# Tuning a minibinder against the RNA-binding protein KhpA

The target is the RNA-binding protein KhpA from Verrucomicrobiota.

Target sequence: MRSGLKGSRCAPQGQLLRDRSTSPRMTADCVMREFLEFIIRQLAEFPDEAIISEIPSGRAVTFRLQLRQSDVGRIIGRNGQTIQAIRALLSSSASRHNQRATLEIIE

Starting binder: DEERERFGERIKEMKERFEREISRNLSDRDDRRRRIIRAAERLIRVFRDFLREDGKSDEEIDRVLEQFRQILSRLIEIIIEDD

This is the structural model for those sequences.
């Protein structure tokens, strides 16, 4: 299972070198996932309970964040300003090959 | 108070470094450039405010912002590969 912060298909740095045949889309997904993991580590009180799921759909990928209820507000931020900034960075980074990246928070 | 003034200047300098790095890699007329700069500046403020309220030292906050800069640089590289 790769849904939590503990597991990732973006293996430790040594394994990434072994997977040089990985497509550019999968490399981009890894960087975007790393960014979300960084956000969670900084803002959540219970980052170990967070689960990040990557759901490919056609030419898009959806990142789902499952968070403890008390952490949802921290990620959303006042007036949604924090999550809007996160989405702006994800959306801008995923524009290659007309790809889209979206972010959902699951309660 | 003097530490808070020095820290505020370091944050301003960090924001300027982020803006220069983004501007070097994206043209002035790219709508993505403005969105990325605004998003980065907002996240810098979010990290600063959250960590300061959490009692973190200025050195710890600087470290987090540098880590954010490094991740942002990798996100920008993804954008540039298509251009």
């Amino acid at each position: 299972m790769r849904s939590g912060l503990k597991g990732s298909r973006c293996a430790p740095q040594g394994q990434l070198l072994r997977d040089r045949s990985t497509s550019p889309r999968m490399t981009a997904d890894c960087v975007m996932r790393e960014f979300l993991e960084f956000i969670i580590r900084q803002l959540a009180e219970f980052p170990d309970e967070a689960i990040i799921s990557e759901i490919p759909s056609g030419r898009a990928v959806t990142f789902r964040l499952q968070l403890r209820q008390s952490d949802v507000g921290r990620i959303i931020g006042r007036n949604g300003q924090t999550i809007q900034a996160i989405r702006a960075l994800l959306s801008s980074s995923a524009s290659r090959h007309n790809q889209r990246a979206t972010l959902e928070i699951i309660e | 108070d003097e530490e808070r003034e020095r820290f505020g200047e370091r944050i301003k300098e960090m924001k300027e470094r982020f803006e220069r790095e983004i501007s070097r890699n994206l043209s002035d007329r790219d709508d993505r450039r403005r969105r990325i700069i605004r998003a980065a500046e907002r996240l810098i403020r979010v990290f600063r405010d959250f960590l300061r309220e959490d009692g973190k030292s200025d050195e710890e906050i600087d470290r987090v912002l540098e880590q954010f800069r490094q991740i942002l640089s990798r996100l920008i590289e993804i954008i540039i590969e298509d251009d």

All structures here are predictions, and every effect on binding comes from a computed interface score rather than an experiment.

## Variant 1

The template, meaning the best binder so far, receives F50→V, L75→P and E81→N. F50 on helix 2 packs against target Q42, L43 and R74. On helix 3, L75 meets target V31, M32 and F35, while E81 grazes target R96.

The swaps are predicted to destabilize the complex severely. V50 keeps only target L43, P75 only V31, and N81 has no stable partner. Proline disrupts helices, making it a suspect, though the effects cannot be separated.

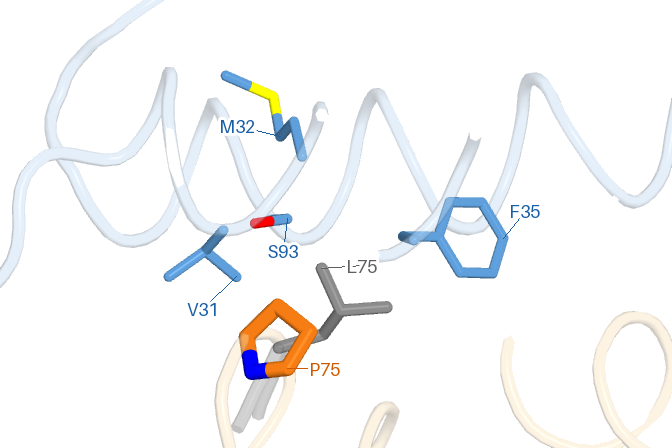
L75→P beside target V31, M32 and F35, with the old side chain gray, the new one orange and target residues blue. Dashes in these pictures mark polar contacts in a single prediction; some don't hold up in repeat predictions, and the text doesn't count them.

## Variant 2

I71→T, L72→I and D82→E come together. I71 lies against target F35 and F38, L72 against L89, and the loop residue D82 against R96.

This variant badly underperforms in silico and cannot be placed reliably on the target. Threonine and isoleucine both branch close to the backbone, which may suit helix 3 poorly.

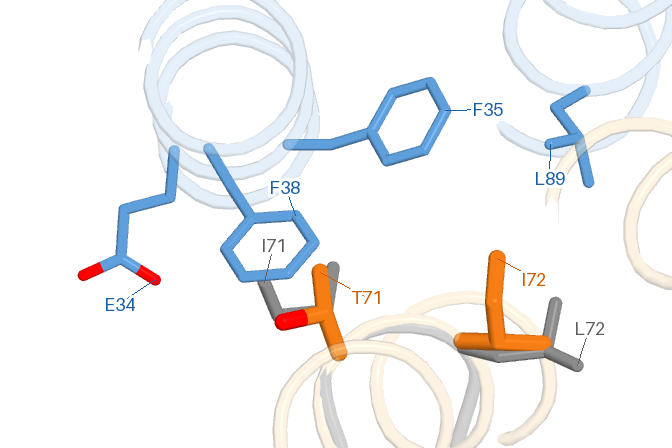
I71→T and L72→I near target F35, F38 and L89.

## Variant 3

The swaps are R32→K, Q67→N and I78→L. On helix 2, R32 hydrogen-bonds to target S95; on helix 3, Q67 touches target F38, and I78 touches A28 and V31.

Although each swap is conservative, the result is far inferior by the score. The binding geometry is too uncertain to show why.

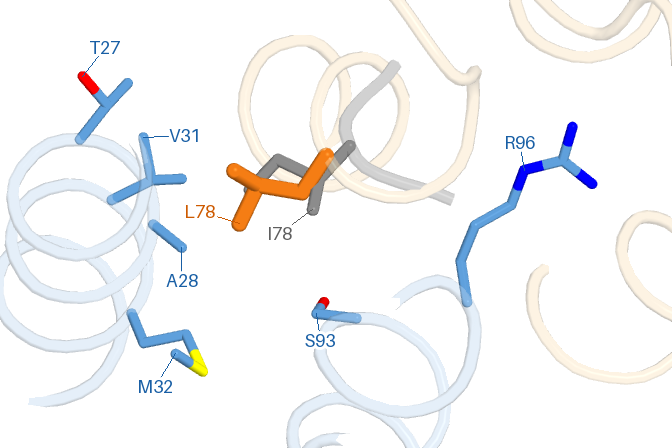
I78→L near target A28, V31 and M32.

## Variant 4

F50→L joins V64→Y and I78→N. F50 contacts target Q42, L43 and R74; V64 on helix 3 contacts Q42; I78 contacts A28 and V31.

A much weaker binder is expected, and no dependable model of the complex emerges. Tyrosine's bulk or asparagine's polarity on a hydrophobic patch could be responsible.

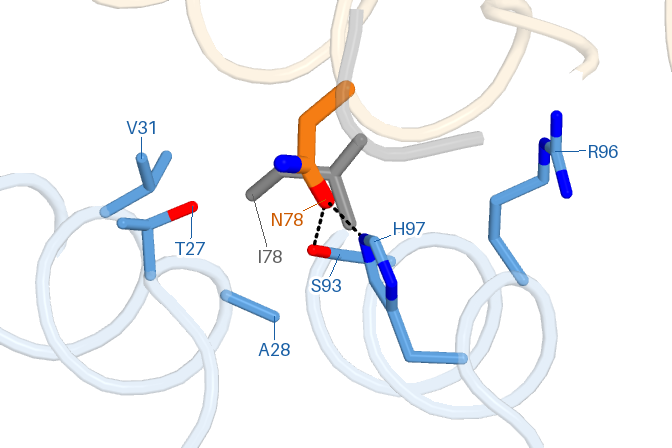
I78→N near target A28, V31 and H97.

## Variant 5

F50→V is now tried alone, removing the ring that rests on target Q42, L43 and R74.

The swap is predicted to stabilize the complex, and this variant becomes the template. V50 touches only target L43, but binder D54 gains a salt bridge to target R74, and binder R35 reaches target A88. A smaller side chain may let the helix settle more comfortably. Valine alone evidently does not explain variant 1.

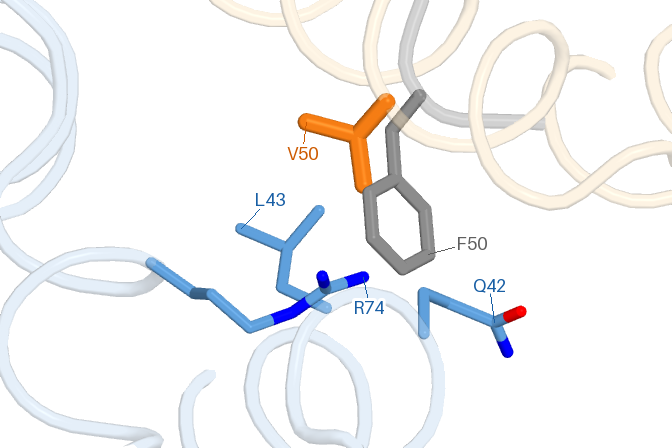
F50→V with target Q42, L43 and R74.

## Variant 6

L51→I alters a helix 2 residue that only brushes target Q42.

The variant falls far short of the template in silico. I51 has no lasting target contact, and losses appear elsewhere, including the bridge from binder D54 to target R74. Its own contacts explain little; the branching may disturb the binder's internal packing.

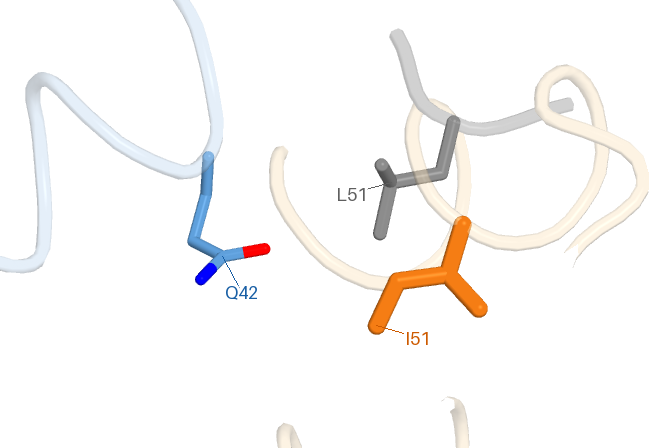
L51→I beside target Q42.

## Variant 7

Here F47→T accompanies V64→Y and Q67→M. F47 on helix 2 nestles among target F38, I39, Q42 and L43, while V64 touches Q42 and Q67 touches F38.

By the score, the combination is greatly inferior, and its placement is unreliable. Threonine probably cannot fill the ring's space, but V64→Y, shared with variant 4, is also suspect.

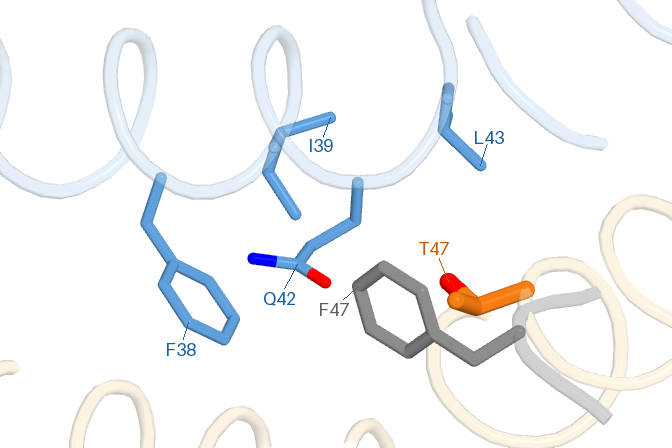
F47→T among target F38, I39, Q42 and L43.

## Variant 8

L75→Y puts an aromatic ring where leucine meets target V31, M32 and F35.

This is expected to be a weaker binder. Y75 keeps target V31, packs against L89 and S93 and hydrogen-bonds to their backbone, but leaves M32 and F35. The new bonds apparently do not repay the lost hydrophobic fit.

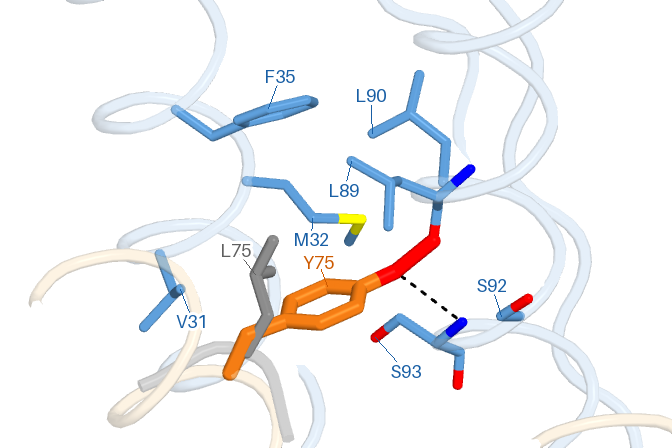
L75→Y with target V31, M32, F35, L89 and S93.

## Variant 9

R32→E reverses the charge of a residue that, in this template, leans on target S92.

The score is essentially unchanged, so the template stays. E32 merely skims target S92 and S95, suggesting that neither arginine's charge nor its contact matters much.

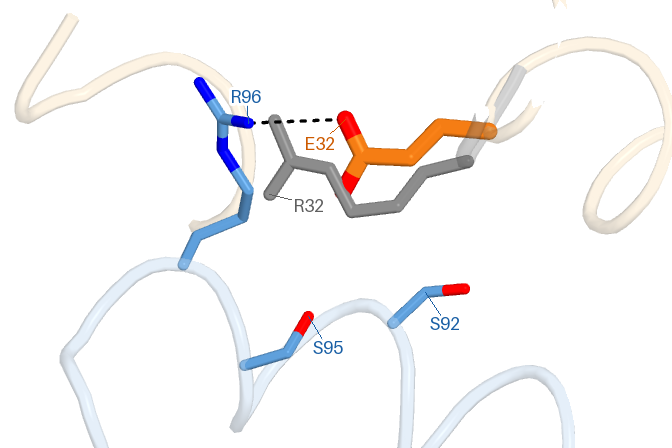
R32→E near target S92, S95 and R96.

## Variant 10

Helix 2 takes I36→L, V46→I and D54→N. I36 packs against target L89 and S92, V46 against L43 and T82, and D54 pairs with R74.

Substantial destabilization of the complex is predicted. L36 retains only target S92, I46 moves to Q81, and neutral N54 loses the salt bridge. Binder A39 also leaves target A85, so the helix may sit less well overall.

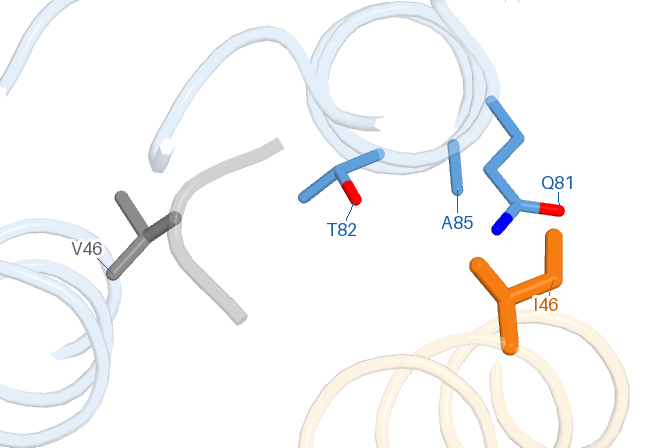
V46→I near target Q81, T82 and A85, with the old binder overlaid on the new pose.

## Variant 11

L43→I, V64→I and I78→L reshape hydrophobic side chains. Binder L43 on helix 2 touches target F35 and A85; V64 touches Q42; I78 touches A28 and V31.

The variant underperforms by a wide margin in silico. Yet each position keeps its partners and adds more: I43 reaches target I86, I64 reaches F38, and L78 reaches T27 and H97. Binder I79 does lose target S93, but the contacts hardly explain the drop. I78→L also appears in variant 3, though never alone.

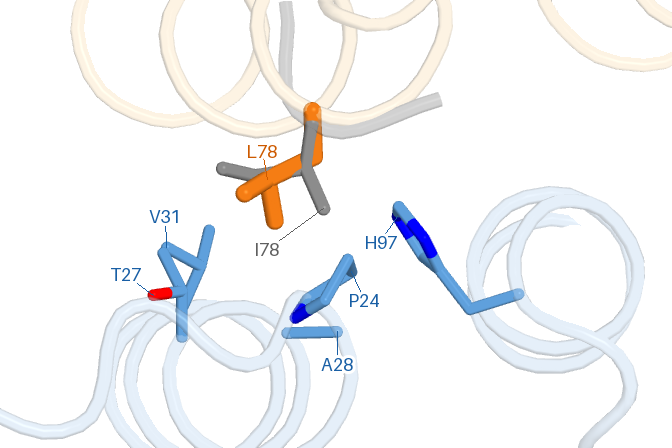
I78→L with target T27, A28, V31 and H97.

## Variant 12

L75→M offers a flexible side chain in place of the leucine touching target V31, M32 and F35.

The complex is predicted to be about as stable as before, and leucine stays. M75 holds target V31 and F35 while trading M32 for L89. Unlike tyrosine, methionine seems able to adapt to this hydrophobic patch.

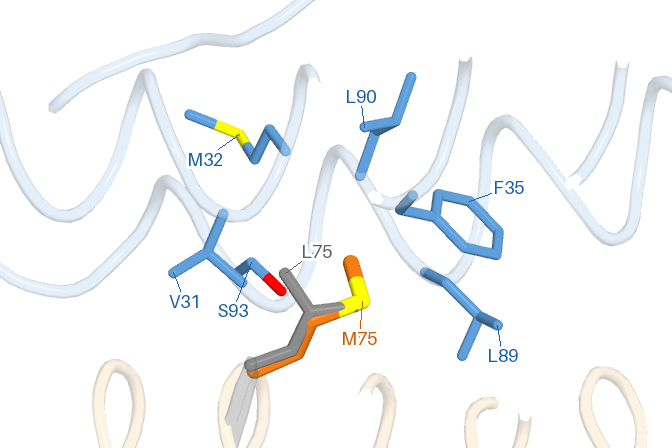
L75→M among target V31, M32, F35 and L89.

## Variant 13

I36→Q makes polar a residue that lies against target L89 and S92.

The variant ties with the template by the score and is not adopted. Q36 gives up target L89 but hydrogen-bonds to S92, perhaps an even exchange. The bridge from binder D54 to target R74 also disappears, so it may be dispensable.

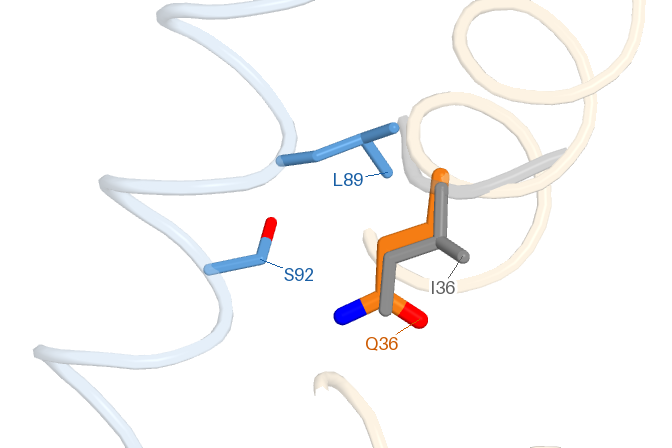
I36→Q beside target L89 and S92.

## Variant 14

L75→T shortens the side chain that spans target V31, M32 and F35.

Weaker binding is expected. T75 packs only against target F35, with a backbone hydrogen bond to S93, and binder I78 loses target A28. Threonine is probably too short and polar to cover the patch.

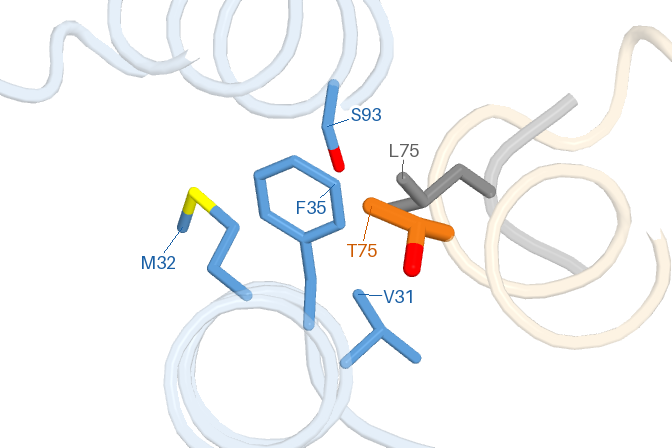
L75→T with target V31, M32, F35 and S93.

## Variant 15

The swaps are L43→P, L75→N and D82→R. Binder L43 contacts target F35 and A85, L75 contacts V31, M32 and F35, and D82 has no consistent partner in this template.

The set is predicted to destabilize the complex greatly, and the binder shifts position. P43 touches target L89, N75 keeps only V31, and R82 remains unpaired. A helix-breaking proline and a polar group on the hydrophobic patch are both plausible causes.

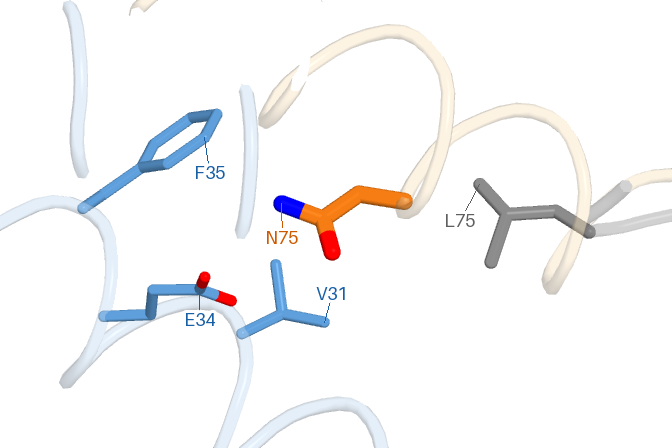
L75→N near target V31, E34 and F35, with the old binder superimposed on the new pose.

## Variant 16

M14→T, E53→R and I71→H touch helices 1, 2 and 3 respectively. Neither M14 nor E53 engages the target steadily, while I71 packs against target F35 and F38.

This variant outperforms the template in silico and replaces it. H71 keeps both phenylalanines and adds target E34, and binder F68 gains target F35. T14 stays off the interface, and R53 sits near the like-charged target R74. Histidine's polar ring may suit this border between aromatic and acidic residues, but no swap can be credited individually.

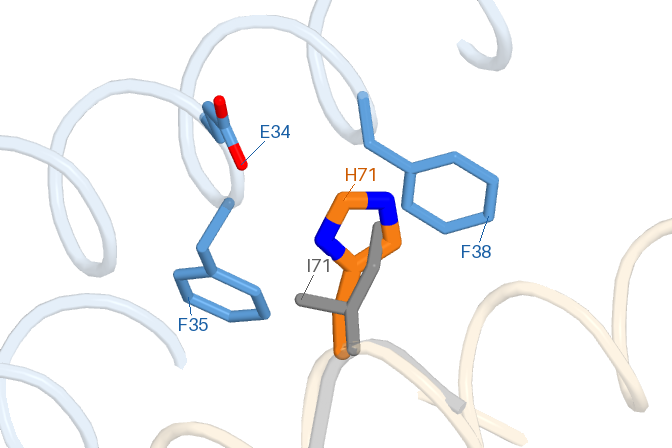
I71→H with target E34, F35 and F38.

## Variant 17

R32→L replaces an arginine that now hydrogen-bonds to target S95 and the S92 backbone, packs against S92 and lies near positively charged R96.

In silico the two perform about equally, and arginine stays. L32 keeps only the packing against target S92. Relief from repulsion might offset the lost bonds, or, as variant 9 suggests, the position simply contributes little.

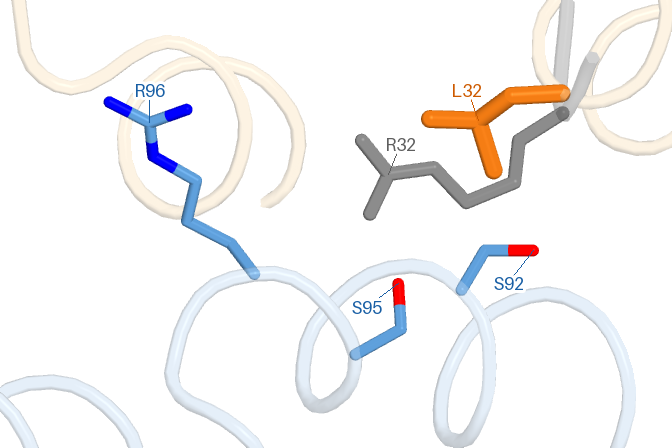
R32→L near target S92, S95 and R96.

## Variant 18

V50→W introduces a large ring where valine touches only target L43.

The swap is inferior by the score. W50 keeps target L43 and adds R74, yet the extra contact brings no benefit. Since valine also beats phenylalanine, bulky rings seem to crowd this site.

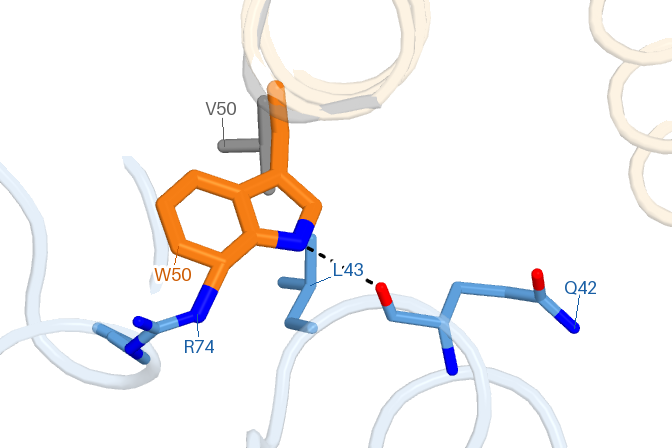
V50→W with target Q42, L43 and R74.

## Variant 19

F68→I removes a helix 3 ring that bridges target F35, F38 and L89.

A far weaker binder is expected. I68 reaches only target F38, and on helix 2, I36 loses target L89 and V46 loses target L43. The ring probably both fills a hydrophobic hollow and supports the neighboring helix.

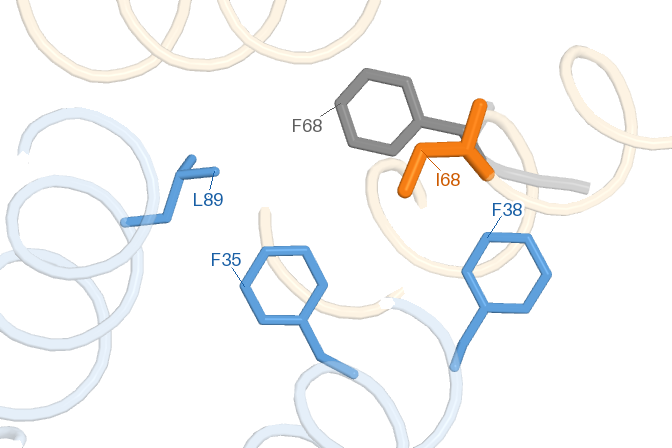
F68→I among target F35, F38 and L89.

## The final design

The best design is variant 16, carrying F50→V together with M14→T, E53→R and I71→H. It is far superior to the start by the score, and its interface is modelled with confidence.

Final binder: DEERERFGERIKETKERFEREISRNLSDRDDRRRRIIRAAERLIRVFRDVLRRDGKSDEEIDRVLEQFRQHLSRLIEIIIEDD

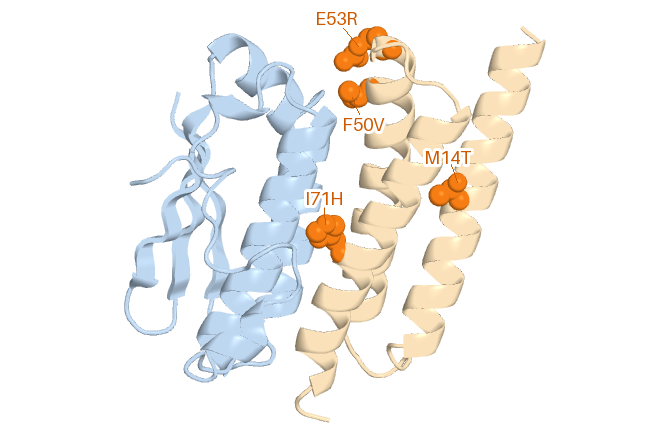
The final complex, with the target pale blue, the binder pale orange and side chains that differ from the start as orange spheres.

## What KhpA wants from a binder

The predictions favor helices 2 and 3 covering the target's hydrophobic surface around V31, F35, F38, L43 and L89. Single swaps support phenylalanine at binder position 68, leucine or methionine at 75, compact valine at 50, and leucine at 51 despite its slight contact.

Binder F47, L43, V46, V64, L72 and I78 also provide hydrophobic packing and appear worth keeping, though they are changed only in groups. Histidine at 71 fits beside target E34, with the same caveat. Binder positions 32 and 36, near target S92, accept some changes in polarity without gain.

The predictions argue against large rings at 50, tyrosine or short polar residues at 75, isoleucine at 51 or 68, and probably proline within either helix. Here they favor a well-fitting side chain over one that merely adds contacts or hydrogen bonds.